# Mutating a minibinder against a Streptomyces DUF3846 protein

The target is a DUF3846 domain-containing protein from Streptomyces, or possibly one domain of it: MSAAFALVLRPDSSFDVIEWRSTGDTLNTLYREIDCTSIAVVDLSSEVSMWLDDEGMFKNSPVNIPALTLYAISAPVHQPYHGTAVFTGGPDARGDTTGLTLDQCRALLKLAGINAPTVPAPRAN

The starting design is a 67-residue minibinder: MIKIKRKNNRFAIKIDDLEVVADLIDVSKNGWYLYRIVRKRDGKEIEARVKNILGLIQIARLFLSER

A model of the two together, with the target as the first chain:
Amino acid sequence: MSAAFALVLRPDSSFDVIEWRSTGDTLNTLYREIDCTSIAVVDLSSEVSMWLDDEGMFKNSPVNIPALTLYAISAPVHQPYHGTAVFTGGPDARGDTTGLTLDQCRALLKLAGINAPTVPAPRAN
Amino acid sequence: MIKIKRKNNRFAIKIDDLEVVADLIDVSKNGWYLYRIVRKRDGKEIEARVKNILGLIQIARLFLSER
């Protein structure tokens, strides 16, 4: 089972499953997918990290209710989160940010309340 | 191998032979920590906000892997 994906989740509940490799320009991928210049990360579990725009509130980006729903499973919500969020695996023993399997992406979509009965075809990033 | 040295509000994070230095520049009331992170090999900088040292290591590793 290949953990080679990330889930891009948007405030309007649209989403993409993208290829994620722990090597190369993955930080640039996050900047591009989130459309940010300052990034934030929080671990939802040992297996899932959430990435978001550190400045999303100041840009008046929409609140991301689907992402907030996923965050709320792991921790009390003390603030809204704004803009596009990207979900990856957690860090491995070398500190590399791992990917998600397609099954993990499907489970996250279900938990976020997004009806995706089949795994969408991943896109290149 | 990851090696971390802390002095005051600064972390030096070395992963294999690659290194960043992260200086704390802001703490939000909701427990988020903003770091200015400098990559030693070329002096490039980013800012990133994290909840804990694990997040900082994740950012450091991503930044060190970037061209």
């Amino acid at each position: 089972m290949s953990a080679a994906f990330a889930l891009v989740l948007r405030p309007d509940s649209s989403f993409d499953v993208i290829e994620w490799r722990s090597t190369g320009d993955t930080l640039n991928t996050l900047y591009r997918e989130i459309d940010c210049t300052s990034i934030a990360v929080v671990d939802l579990s040992s297996e899932v990290s959430m990435w978001l725009d550190d400045e999303g509130m100041f840009k008046n980006s929409p609140v991301n209710i689907p992402a907030l729903t996923l965050y709320a499973i792991s921790a009390p919500v003390h603030q809204p989160y704004h803009g596009t969020a990207v979900f990856t695996g957690g860090p491995d023993a070398r500190g590399d940010t791992t990917g998600l399997t397609l099954d993990q992406c499907r489970a996250l979509l279900k938990l976020a309340g997004i009806n995706a009965p089949t795994v969408p075809a991943p896109r290149a990033n | 191998m990851i090696k971390i040295k802390r002095k005051n509000n600064r972390f030096a994070i070395k992963i294999d032979d690659l290194e960043v230095v992260a200086d704390l520049i802001d703490v939000s009331k909701n427990g988020w920590y903003l770091y200015r992170i400098v990559r030693k090999r070329d002096g490039k900088e980013i800012e990133a906000r994290v909840k804990n040292i694990l997040g900082l290591i994740q950012i450091a590793r991503l930044f060190l892997s970037e061209r």

The site centres on a target strand, whose Ile39 and Val41 form backbone hydrogen bonds with the binder's fifth strand. Nearby lie the target's acidic Asp54 and Glu55. The binder's helix covers target Leu27 and Trp51 and reaches the stretch from Pro91 to Thr97.

All structures here are computed, and every effect on binding is a prediction drawn from the modelled interface, not a measurement. Each mutant is built on the running best and compared with it.

## E66S

With E66S, the modelled interface improves, making this the running best. In the binder's tail, Glu66 packs against and hydrogen-bonds to target Asn28. Serine instead bonds to target Asp25 and rests against Leu27, so a short polar group may fit better here. The gain comes despite the loss of hydrogen bonds from binder Asn52 to target Asp43 and from binder Arg67 to Asp25.

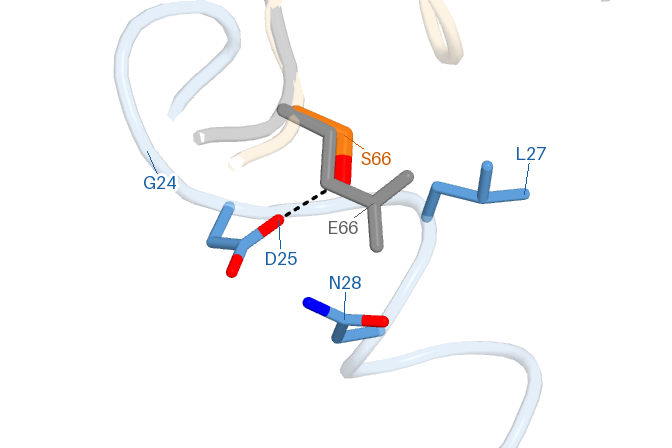
E66S, with the old side chain gray, the new one orange, and target residues including Asp25, Leu27 and Asn28 blue. Each close-up shows one of several predicted models, with close polar atoms joined by dashes; the discussion ignores those that don't recur across predictions.

## R61I/S66P

R61I/S66P is predicted to be severely damaging. Ile61 keeps the helix against target Gly95 and Asp96 but lacks arginine's salt bridge to Asp96, while Pro66 gives up serine's contacts. Either loss could matter, and a new bridge from binder Arg67 to Asp96 does not compensate.

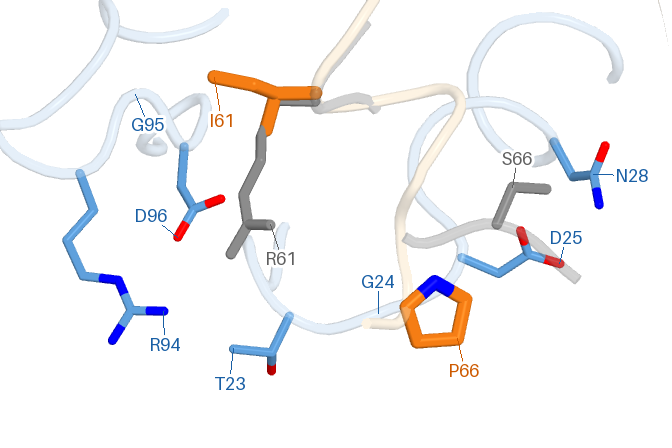
R61I/S66P beside target Asp25, Gly95 and Asp96.

## E47M/R49F

The modelled interface deteriorates sharply with E47M/R49F, and the binder has no reliable placement. On the fifth strand, Glu47 only grazes the target, whereas Arg49 supplies the backbone pairing and a salt bridge to target Asp54. Losing that charge is a plausible cause, though the mutations are not separated.

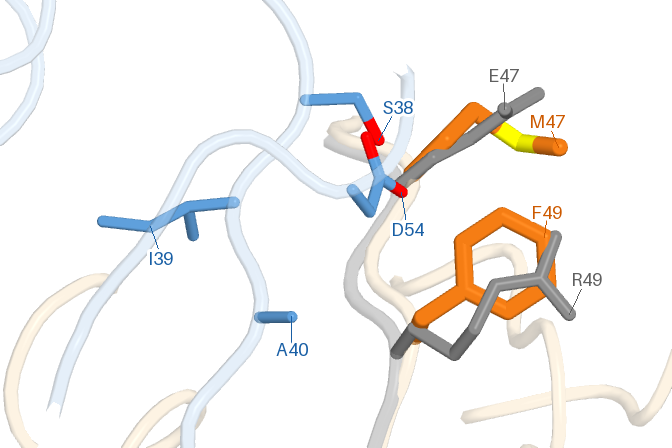
E47M/R49F near target Ser38, Ile39 and Asp54.

## E47D

E47D is predicted to be tolerated, without enough difference to be kept. Both acids merely brush target Ser38 and Ile39, so shortening the side chain probably sacrifices little.

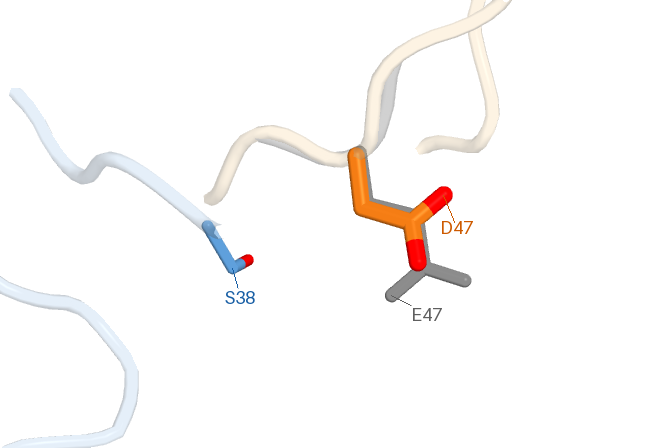
E47D next to target Ser38.

## A48Q

A48Q is predicted to be highly damaging, leaving the binding mode uncertain. Binder Ala48 has only slight contact with target Ser38 and Ile39, but it sits on the pairing strand, where a longer side chain may not fit.

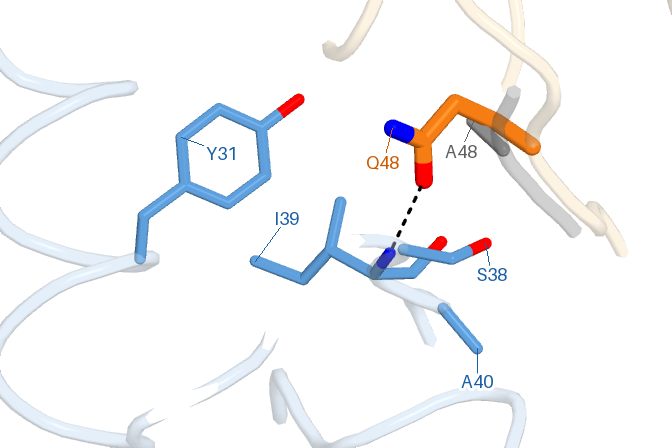
A48Q with target Tyr31, Ser38 and Ile39.

## R49Y/F63M

With R49Y/F63M, the modelled interface deteriorates badly, and no dependable complex emerges. The pair removes both the charge facing target Asp54 and the helix's aromatic ring against target Leu27. Their shares of the damage are unknown.

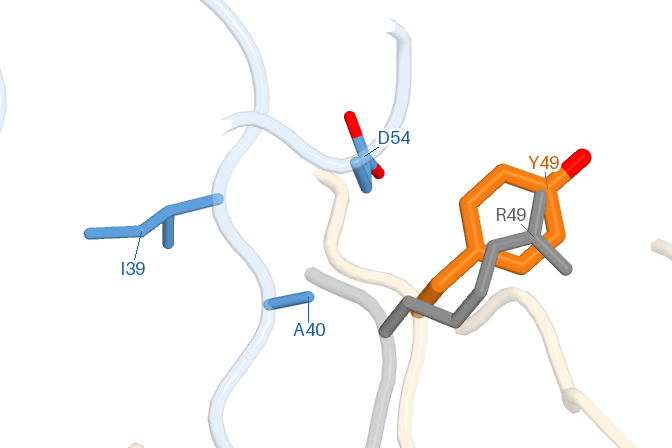
R49Y beside target Ile39, Ala40 and Asp54.

## I2Y/A48Y

I2Y/A48Y is predicted to be very damaging, and the binder's position becomes unclear. In the running best, Ile2 on the first strand skims target Arg94 and Gly95, and Ala48 is similarly peripheral. Crowding at 48 would agree with A48Q, although Tyr2 may contribute.

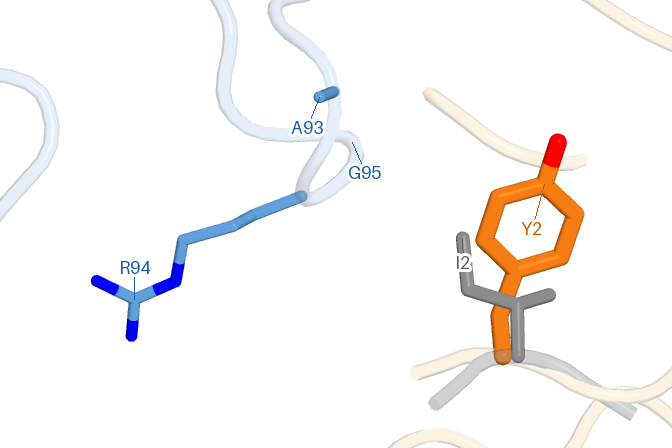
I2Y, overlaid on the earlier design's pose, near target Arg94 and Gly95.

## L34K

L34K is predicted to be advantageous and joins E66S in the running best. On the binder's fourth strand, Leu34 hardly reaches target Ser38 and Asp54. Lysine forms salt bridges with target Asp54 and Glu55, apparently turning an underused position into a match for this acidic loop.

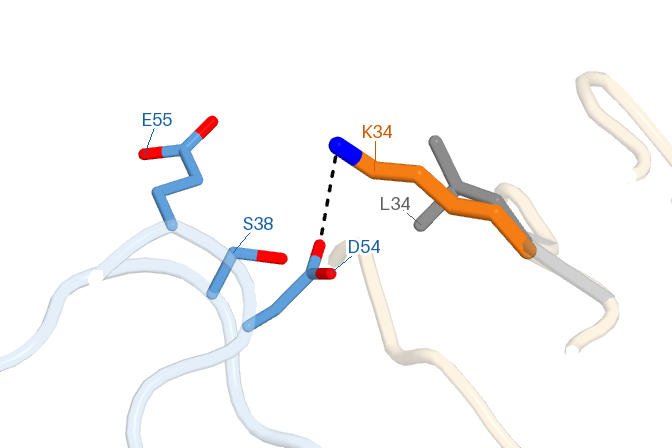
L34K with target Ser38, Asp54 and Glu55.

## E47M/A48R

Under E47M/A48R, the modelled interface deteriorates steeply, with no trustworthy arrangement of the chains. In the current running best, Glu47 has a backbone hydrogen bond to target Ser38. Methionine might disturb it, but enlarging binder Ala48 is again a suspect.

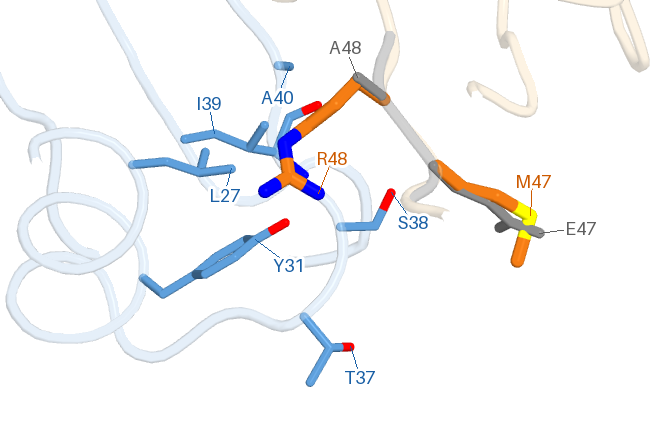
E47M/A48R, overlaid on the earlier design's pose, near target Tyr31, Ser38 and Ile39.

## Q58N

Q58N is predicted to be strongly damaging, and the binder cannot be placed reliably. From the helix, Gln58 hydrogen-bonds to target Ser49 and Thr97 and lies against Trp51 and Pro91. Asparagine keeps the amide but is one carbon shorter, suggesting that reach matters.

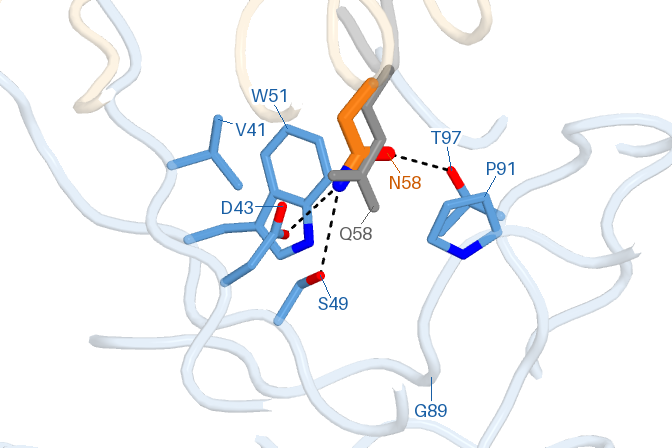
Q58N among target Ser49, Trp51, Pro91 and Thr97.

## A48Q/R49Y

The modelled interface deteriorates greatly with A48Q/R49Y, which yields no convincing complex. Glutamine at binder position 48 already does this alone, so the cost of also removing Arg49's bridge to target Asp54 cannot be judged.

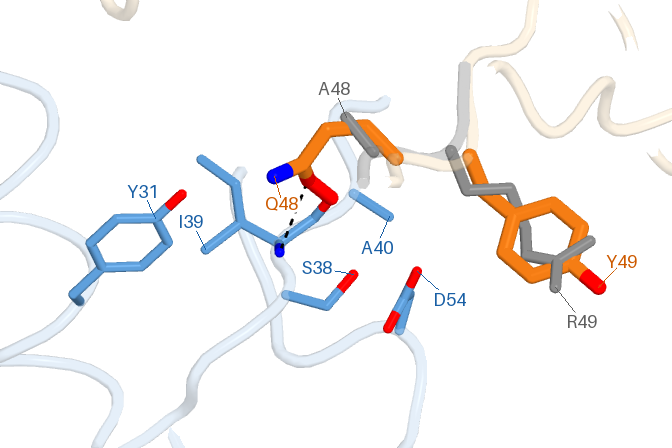
A48Q/R49Y beside target Tyr31, Ile39 and Asp54.

## V50M

V50M leaves the modelled interface about as good as before and is not carried forward. Valine and methionine both just graze target Val41 from the fifth strand. Binder Asn30 loses contact with target His78, at little apparent cost.

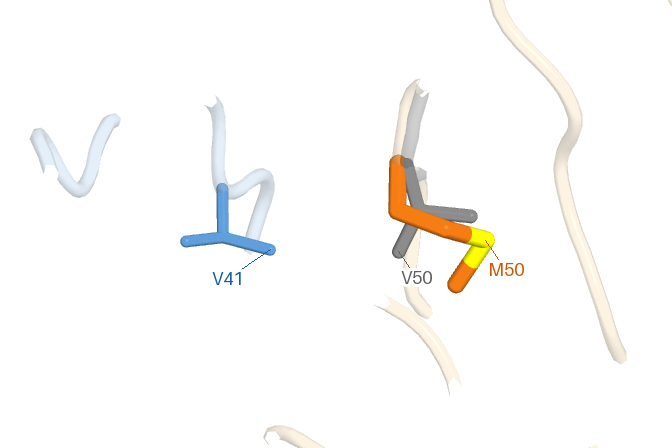
V50M next to target Val41.

## Q58L

Q58L is predicted to be damaging. Leucine preserves packing against target Trp51 and Pro91 but cannot hydrogen-bond to Ser49 or Thr97. Elsewhere, binder Ala48 gains contact with target Ile39, and binder Asn30 loses target His78. The retained packing may explain why leucine fares less badly than asparagine.

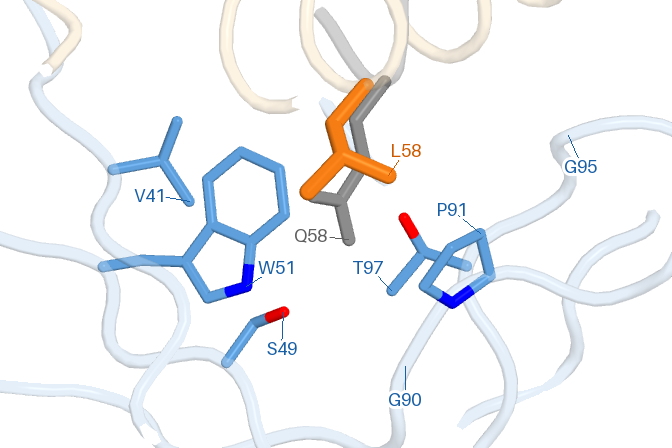
Q58L among target Ser49, Trp51, Pro91 and Thr97.

## N30T/L62Y

With N30T/L62Y, the modelled interface deteriorates severely, leaving the docking unresolved. The binder's loop residue Asn30 touches target His78 and hydrogen-bonds to Gln79, while its helical Leu62 sits against target Thr26 and Trp51. Threonine may miss the bond, tyrosine may crowd the helix, or both.

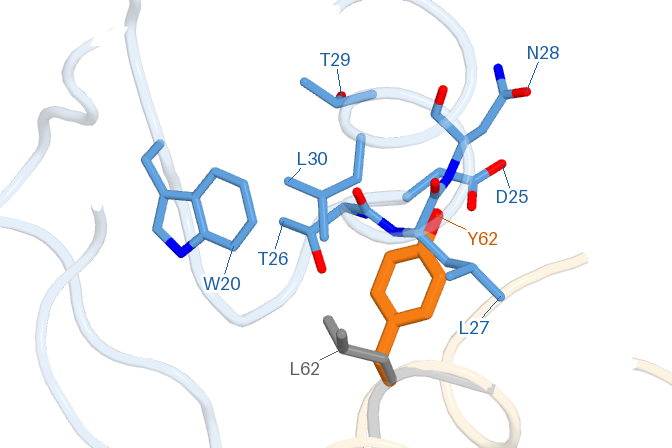
L62Y, overlaid on the earlier design's pose, near target Trp20, Thr26 and Leu27.

## N30Y/R49Y

N30Y/R49Y is predicted to be heavily damaging. Tyr49 keeps the strand pairing but has no salt bridge to target Asp54, and Tyr30 touches target Gln79 without a hydrogen bond. Binder Lys34 also loses its bridge to target Glu55. Packing seems a poor substitute for these polar contacts, though neither mutation can be singled out.

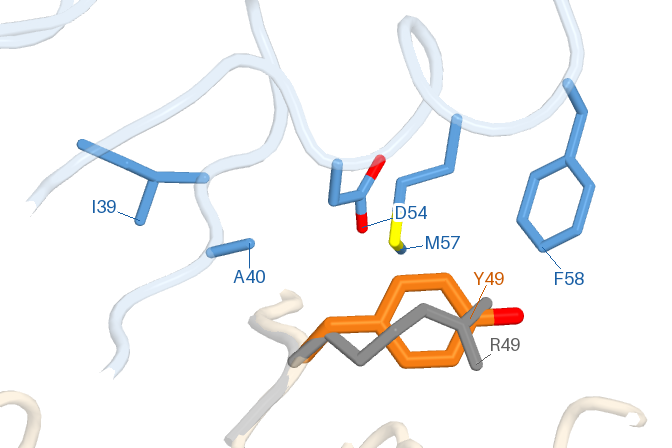
R49Y with target Ile39, Ala40, Asp54 and Phe58.

## L62D

The modelled interface deteriorates drastically with L62D, and no clear binding position remains. Aspartate puts a charge where the binder's leucine meets target Thr26 and Trp51. Stripping water from that charge is probably costly.

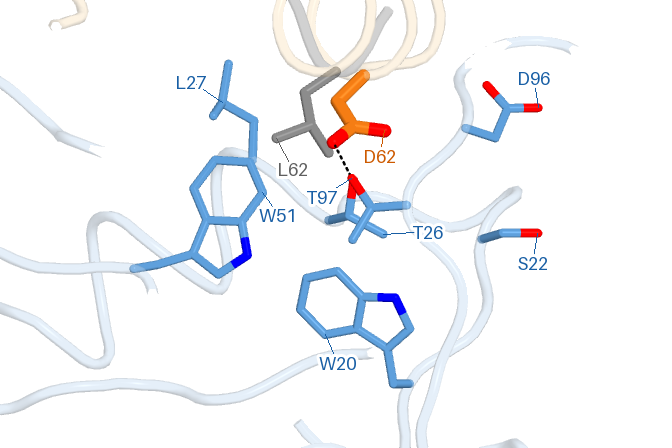
L62D among target Trp20, Thr26, Leu27 and Trp51.

## V50F

V50F is predicted to be damaging. Like valine, phenylalanine scarcely meets target Val41, and binder Asn52 even regains its hydrogen bond to target Asp43. The contacts do not explain the decline.

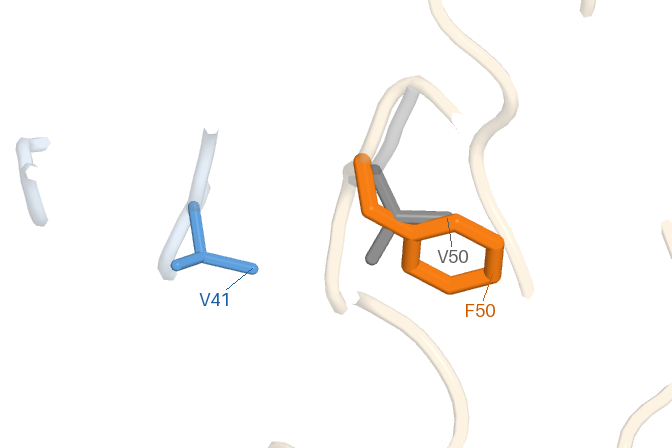
V50F beside target Val41.

## E47L/R61H

With E47L/R61H, the modelled interface improves, and both mutations enter the running best. Leu47 trades the bond to target Ser38 for backbone pairing with Ile39. His61 gives up the salt bridge to target Asp96 but keeps the packing and hydrogen-bonds to the backbone of target Arg94. Being mostly neutral, it may also ease repulsion from that arginine.

Binder Ile57 now meets target Gly95 and binder Ser66 renews its bond to Asp25, while binder Asn30 and Gln58 lose packing against target His78 and Trp51, respectively. Either mutation, or both, could account for the gain.

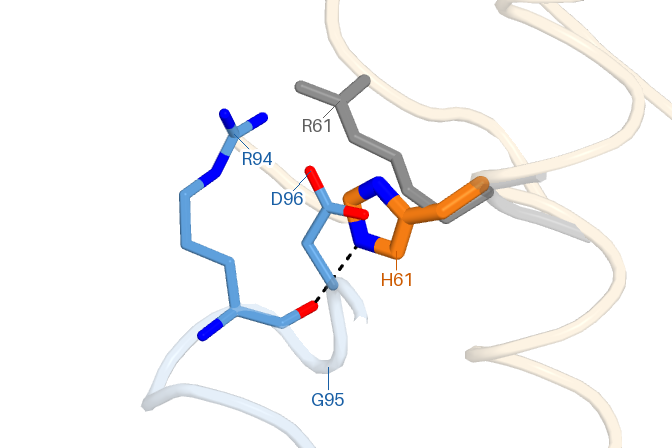
R61H with target Arg94, Gly95 and Asp96.

## L34K/E47L/R61H/E66S

The overall best carries L34K/E47L/R61H/E66S. Its interface is confidently predicted and is modelled as far better than the starting one.

Its sequence is: MIKIKRKNNRFAIKIDDLEVVADLIDVSKNGWYKYRIVRKRDGKEILARVKNILGLIQIAHLFLSSR

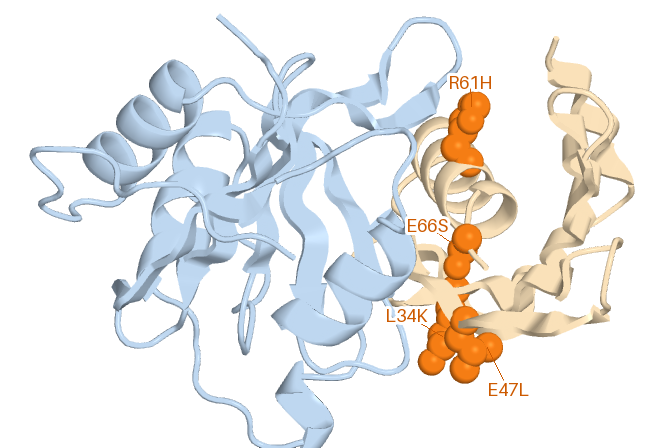
The final complex, with the target pale blue, the binder pale orange and the side chains of L34K/E47L/R61H/E66S as orange spheres.

## What this target wants from a binder

The predictions favor a binder strand that pairs with target Ile39 and Val41 through positions 47 and 49, with a small residue at 48. They also favor positive side chains facing the target's Asp54 and Glu55 loop. Lys34 shows this directly, while the case for Arg49 rests on combined mutations.

On the binder's helix, they favor glutamine at 58 to reach target Ser49 and Thr97, and leucine at 62 against target Trp20, Leu27 and Trp51. Binder Trp32, Ile59 and Phe63 add hydrophobic packing, and Asn30 bonds to target Gln79, though none is tested alone. A small polar serine suits position 66, and histidine at 61 is favored together with leucine at 47.

The changes to avoid in the binder, by these predictions, are bulk at 48, phenylalanine at 50, a shorter or nonpolar side chain at 58, an acid at 62 and, less certainly, an aromatic ring in place of Arg49.